The site on this target, a ubiquinone-binding protein from Gammaproteobacteria, poses a problem of mixed chemistry. Aliphatic and aromatic side chains from helices, strands and loops lie among lysines, serines and a glutamine. A binder has to cover the oily surface without crowding it or stranding polar groups. All structures and binding outcomes here come from computation, and none has been measured.

Target sequence: MTEISKTTVVPYTSDEMYGLVSDIESYPIFLPWCTEAKILTQQEERLTASLSLALGKIRQSFTTQNTMQDGSRIDMELIEGPFKHLTGYWRFTQEDDQSCHIHLHMHFEFKNKIIKHTLGKAFYKVMDSLVESFVQRAQHIYGNR

The starting design, a 67-residue minibinder with three helices: RRRRRFSRRFLRRFRRVLRIIRRLQRRSGTDVDEAERAVLDLLDEGDPADQFFFLFFLIAYFSDDFD

Folding the sequences together gives this model.
Amino acid sequence: MTEISKTTVVPYTSDEMYGLVSDIESYPIFLPWCTEAKILTQQEERLTASLSLALGKIRQSFTTQNTMQDGSRIDMELIEGPFKHLTGYWRFTQEDDQSCHIHLHMHFEFKNKIIKHTLGKAFYKVMDSLVESFVQRAQHIYGNR
Amino acid sequence: RRRRRFSRRFLRRFRRVLRIIRRLQRRSGTDVDEAERAVLDLLDEGDPADQFFFLFFLIAYFSDDFD
Repeated sequence: MTEISKTTVVPYTSDEMYGLVSDIESYPIFLPWCTEAKILTQQEERLTASLSLALGKIRQSFTTQNTMQDGSRIDMELIEGPFKHLTGYWRFTQEDDQSCHIHLHMHFEFKNKIIKHTLGKAFYKVMDSLVESFVQRAQHIYGNR
Repeated sequence: RRRRRFSRRFLRRFRRVLRIIRRLQRRSGTDVDEAERAVLDLLDEGDPADQFFFLFFLIAYFSDDFD
């Protein structure tokens, strides 16, 4: 079982960062690996989203079920994708009027032990880069602060 | 922002990583440490977007089907 936890403080409000991360359909604009993002179903606070990745002709996708707590938290569970099990959440905690803490926590299992030993460190490293991508997106759309 | 195109050098290294991992799966003289090192080296060449894509692709390729 593998767990990833990332926390950073950003000069944007929790509402701003939540709005950015929850806007799943905008992901292809700033995540170059993401070629398509769709909301498949949505009812109240629960939605199902599909993200597609492409490298030339090679394509992969994964589907999550998310539970949205407006302005504060997004829970995610993998429904279809290349993991035996993947769950996690984003949390946004206001620090002061102009800043917040962003927390990303992921809990996952690979489908076999060879993958775990071969790709485990790489996955941890890449999740750190994911948080940075959203921080850079905030700088682009809200400006440097 | 346009969809990413990868250099010929990067695609060659990516294919090399796939071969190393396939050998590991077949138990043909590649150990886990060698495969892990090859993956990490490949990721260090790419920006965050490349890293994300290659990781998920490798997980899927390794997990579901090598046939």

Residues belong to the binder unless marked as the target's.

## Candidate 1: L24->A

L24, in the first helix, rests on target I114. With L24->A, predicted affinity is higher, and this becomes the current lead. Alanine only grazes target I114, but Q25 now reaches it, and E36 forms a salt bridge with target K121. Less bulk may let the helices settle differently.

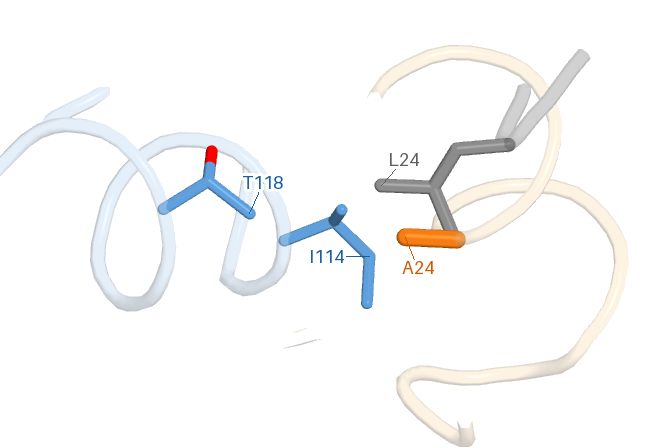
L24->A beside target I114 and T118, with the old side chain gray, the new one orange and target residues blue. Only one of the repeated predictions is pictured each time, with dashes for its possible hydrogen bonds; the discussion ignores those that don't recur across predictions.

## Candidate 2: V32->P, Q51->R

V32 lies against target H117 and T118, while Q51 brushes target V126 and S129. The pair underperforms in silico and is dropped. Arginine meets target V126, but proline loses target T118. Proline may also disturb the second helix, though the two effects are not separated.

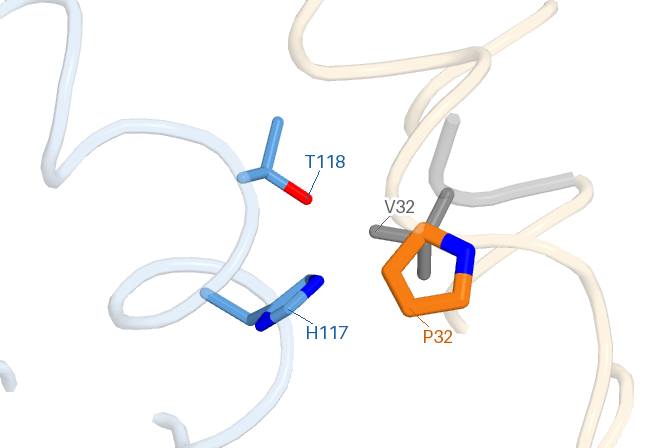
V32->P with target H117 and T118.

## Candidate 3: F53->L, F57->Q, A60->Q

In the third helix, F53 covers target L53, A54 and L55, F57 touches target I58, and A60 meets target Q60 and P82. The modelled interface improves, and all three changes are kept. Leucine retains both target leucines, Q57 lies on target L55, and binder Q60 hydrogen-bonds to target Q60. Smaller or more polar groups may suit these strands.

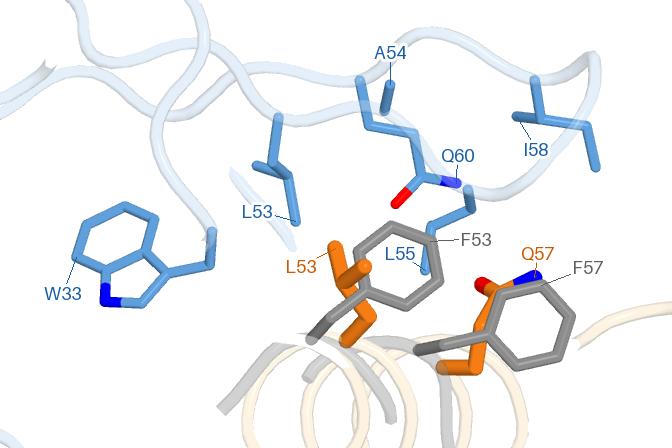
F53->L and F57->Q with target L53, A54, L55 and I58.

## Candidate 4: Q51->R, L55->G, I59->V

Q51 skims target V126, binder L55 contacts target A122, F123 and V126, and I59 contacts target P82, F83 and F123. This set comes out ahead in the prediction and becomes the current lead. Arginine stretches along target K125 and V126 and hydrogen-bonds to target S129. Glycine gives up most contact, while valine adds target F110 and L119. Trimming may seat the helix more closely, but the credit is shared.

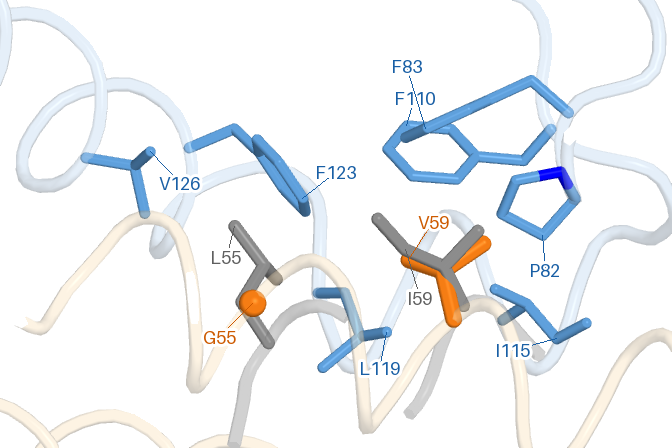
I59->V and L55->G with target F83, F110, L119 and F123.

## Candidate 5: I21->F, Q25->A

I21 touches target T118, and Q25 touches target I114. Together these changes are predicted to impair binding severely and are discarded. No reliable bound arrangement emerges. The phenyl ring may be too large here, although losing the glutamine could also matter.

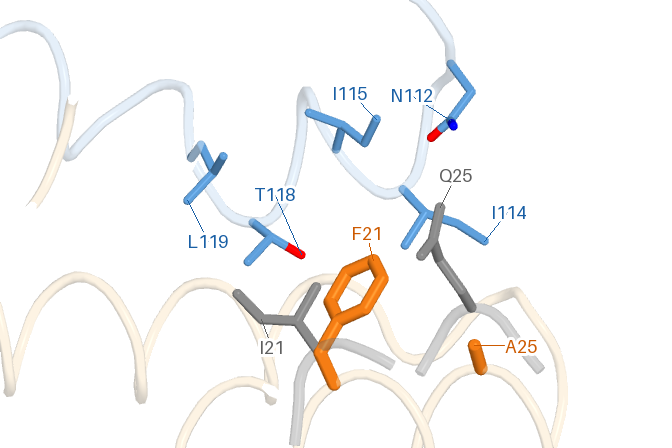
I21->F and Q25->A, laid onto the earlier design's pose, near target I114 and T118.

## Candidate 6: L43->M

L43, in the second helix, sits on target A122 and K125. Predicted affinity is essentially unchanged, so the current lead stays. Methionine trades target K125 for target V126, apparently an even exchange.

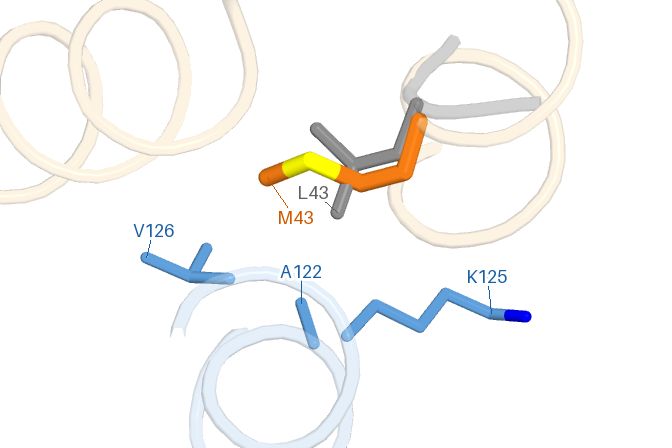
L43->M with target A122, K125 and V126.

## Candidate 7: F6->Y, V59->I, F62->N

F6 touches target L55, V59 nestles among target P82, F83, F110, L119 and F123, and binder F62 meets target I115. The modelled interface deteriorates sharply, and the set is rejected. Tyrosine and asparagine keep the old partners, but isoleucine loses target P82 and F110, and R51 loses its hydrogen bond. Crowding at 59 or a polar amide against target I115 could be responsible.

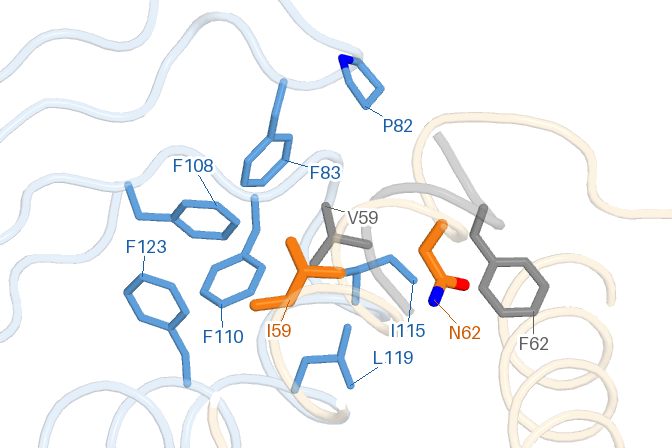
V59->I and F62->N with target P82, F110 and I115.

## Candidate 8: L11->V, V39->L, F52->R

L11 contacts target L55, V39 contacts target L119, and F52 lies among target W33, L53, F62 and V126. The candidate falls far behind in the prediction and is dropped. Its placement on the target is uncertain. Burying a charge at 52 would plausibly be costly, but either other change could suffice.

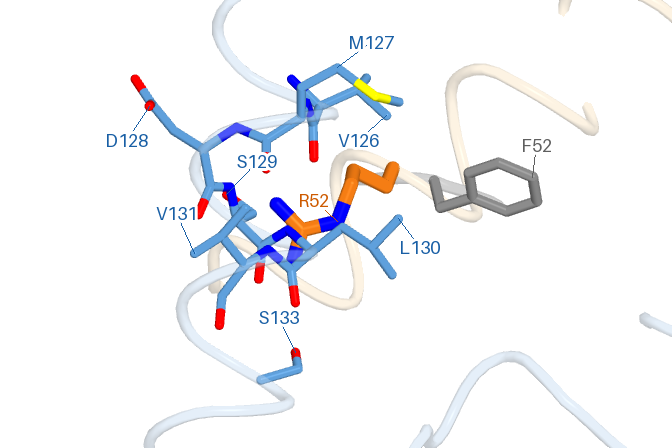
F52->R, laid onto the earlier design's pose, near target V126, M127 and L130.

## Candidate 9: Y61->F

Y61 has no consistent target partner. Removing its hydroxyl makes no appreciable difference in silico and is not adopted. Phenylalanine touches target I58, seemingly to little effect.

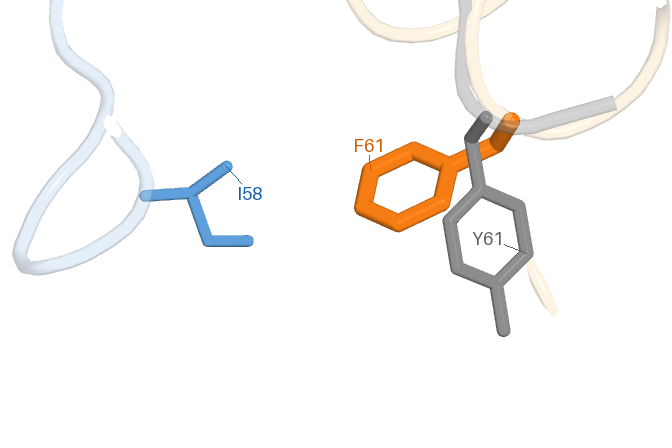
Y61->F with target I58.

## Candidate 10: E36->A, L58->I

E36 rests on target T118, and L58 on target L119. Predicted affinity is lower, so neither change is kept. Both partners remain, but S63 loses its hydrogen bond to the backbone of target P82. Isoleucine's branching may shift the third helix, or the loss of an acid near target K121 may matter.

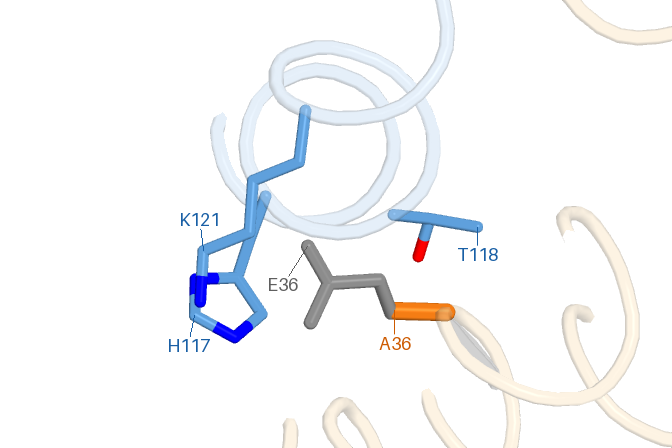
E36->A with target H117, T118 and K121.

## Candidate 11: Y61->F, F62->A

Y61 still lacks a regular partner, and binder F62 leans on target I115. This pair outperforms the current lead in silico and replaces it. F61 makes no lasting contact, while alanine still reaches target I115. Since Y61->F alone is neutral, the gain probably comes from shedding the ring at 62.

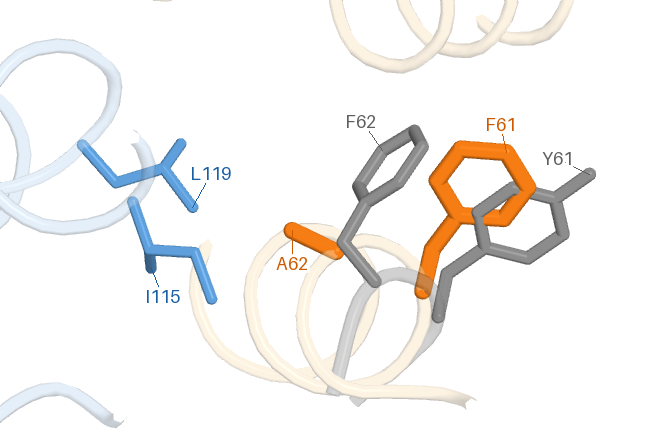
F62->A and Y61->F with target I115 and L119.

## Candidate 12: Q25->M, V59->T

Q25 grazes target I114 and I115, and V59 occupies its hydrophobic pocket. The prediction is about level, and the current lead stands. Methionine engages both target isoleucines, while the more polar threonine loses target L119 and F123. A gain and a loss may cancel.

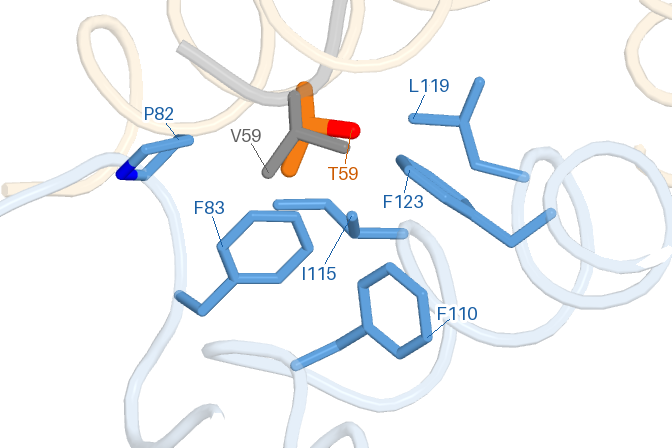
V59->T with target P82, F83, F110, L119 and F123.

## Candidate 13: D50->L

D50 makes glancing contact with target P32 and W33. Leucine leaves predicted affinity much as it was and is not retained. It lies more fully against both, which suggests that extra hydrophobic contact here is worth little.

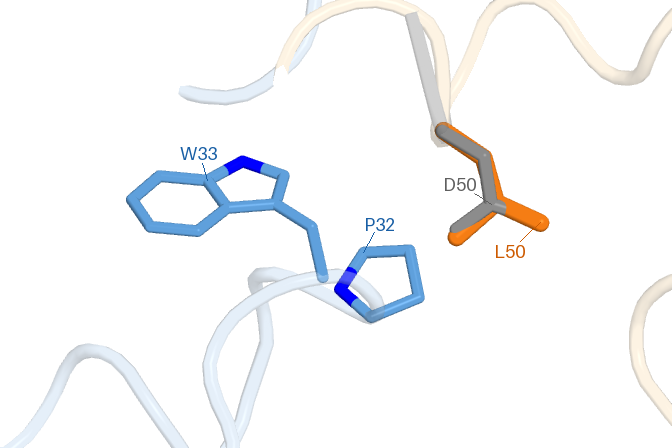
D50->L with target P32 and W33.

## Candidate 14: R51->K

R51 runs along target K125, V126 and S129, hydrogen-bonding to the serine. Lysine is predicted to impair binding greatly, so arginine stays. Lysine keeps the charge and the same neighbours but loses the hydrogen bond. The reach and geometry of the guanidinium group probably matter more than charge alone.

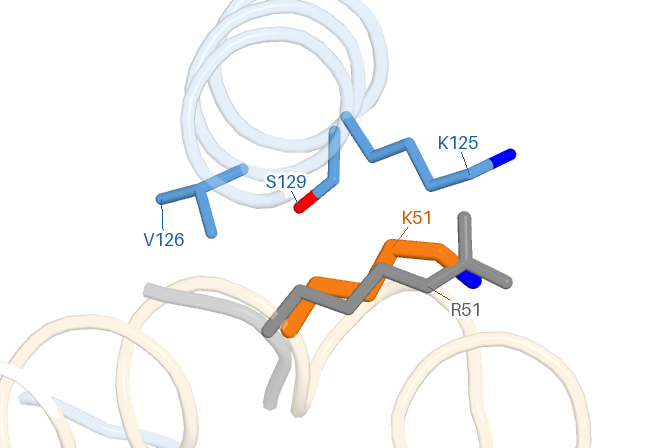
R51->K with target K125, V126 and S129.

## Candidate 15: R2->P, Q60->D

R2 brushes target P32, and binder Q60 contacts target Q60 and P82. The modelled interface holds steady, and neither change is carried forward. Proline has no stable partner, while aspartate hydrogen-bonds to target Q60 and still touches target P82. Either polar residue seems acceptable at 60.

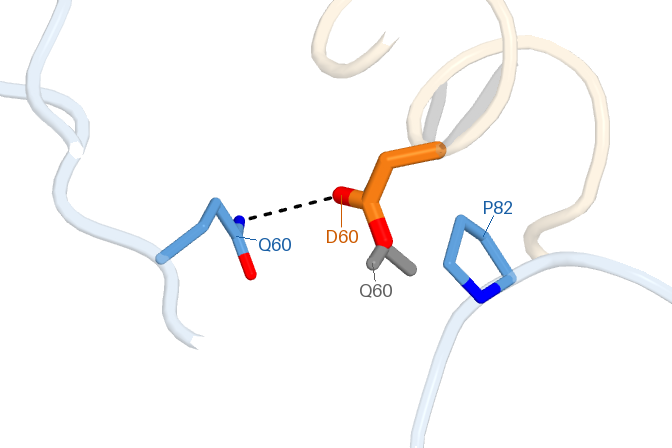
Q60->D with target Q60 and P82.

## Candidate 16: L18->Q, L43->M

L18 makes no persistent target contact, and L43 sits on target A122 and K125. The combination is predicted to improve binding and becomes the current lead. Q18 also stays clear of the target, while methionine now spans target A122, K125 and V126. L43->M alone is neutral on an earlier lead, so the broader contact may not explain the whole gain.

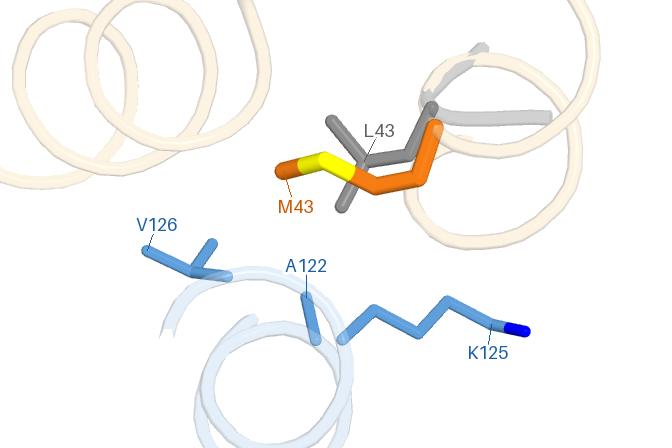
L43->M with target A122, K125 and V126.

## Candidate 17: V32->P, S63->D

V32 touches target H117 and T118, while S63 touches target K111 and hydrogen-bonds to the backbone of target P82. This candidate comes out behind in the prediction and is set aside. Aspartate instead hydrogen-bonds to the backbone of target F83 and, through its own backbone, to target K111. Proline again loses target T118, making it a suspect, though it is never tried alone.

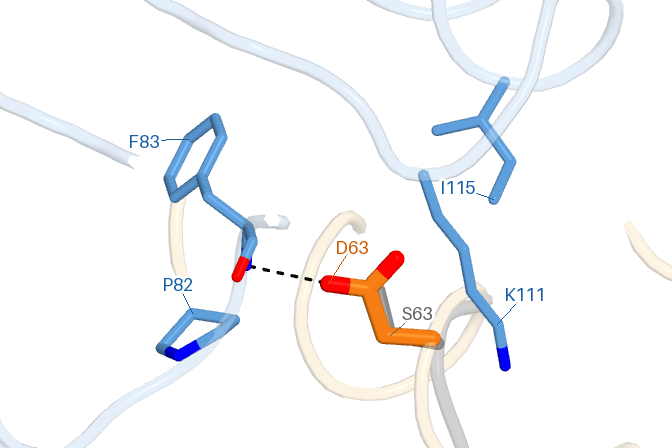
S63->D with target P82, F83 and K111.

## Candidate 18: V39->L

V39 packs against target L119. With leucine, predicted affinity is far lower, and the change is rejected. No dependable pose is found, suggesting that there is no room for the longer side chain. This change alone could account for candidate 8.

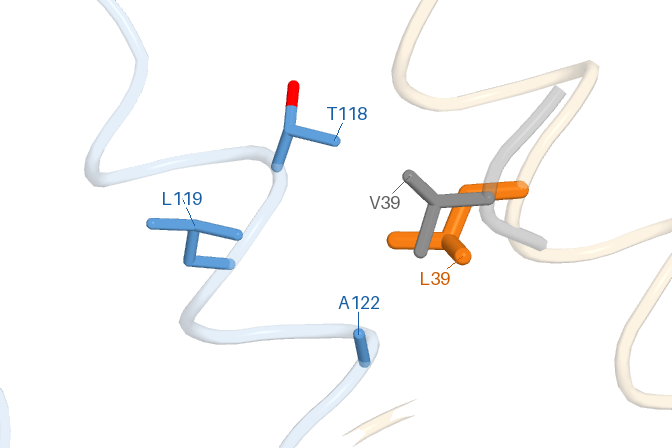
V39->L with target T118, L119 and A122.

## What the target asks of a binder

The best design overall is candidate 16, with a confidently modelled interface and much higher predicted affinity than the start.

Its sequence: RRRRRFSRRFLRRFRRVQRIIRRAQRRSGTDVDEAERAVLDLMDEGDPADRFLFGFQLVQFASDDFD

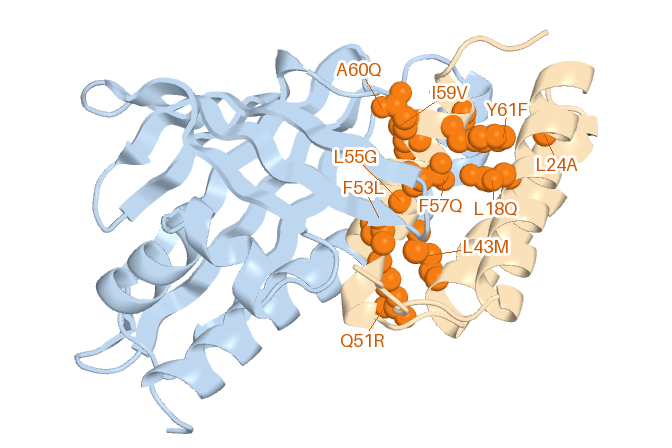
The final complex, with the target pale blue, the binder pale orange and side chains that differ from the start as orange spheres.

The predictions favor a closely fitted hydrophobic core on the third helix. F52 and F56 supply aromatic rings, binder L53 covers the target's strand residues, and V59 fits among target F83, F110, L119 and F123. The second helix adds a compact V39 against target L119 and leucine or methionine at 43. Small residues are favored at 24 and probably 62, and glycine at 55 accompanies a predicted gain.

Around this core, the clearest computed preference is for arginine at 51, hydrogen-bonded to target S129. The final model also pairs E36 and D44 with target K121 and K125, places a polar residue at 60, and has S63 bonded to the backbone of target P82.

The predictions argue most directly against leucine at 39 and lysine at 51. Proline at 32, phenylalanine at 21, arginine at 52 and asparagine at 62 call for caution, though each is tested only alongside other changes.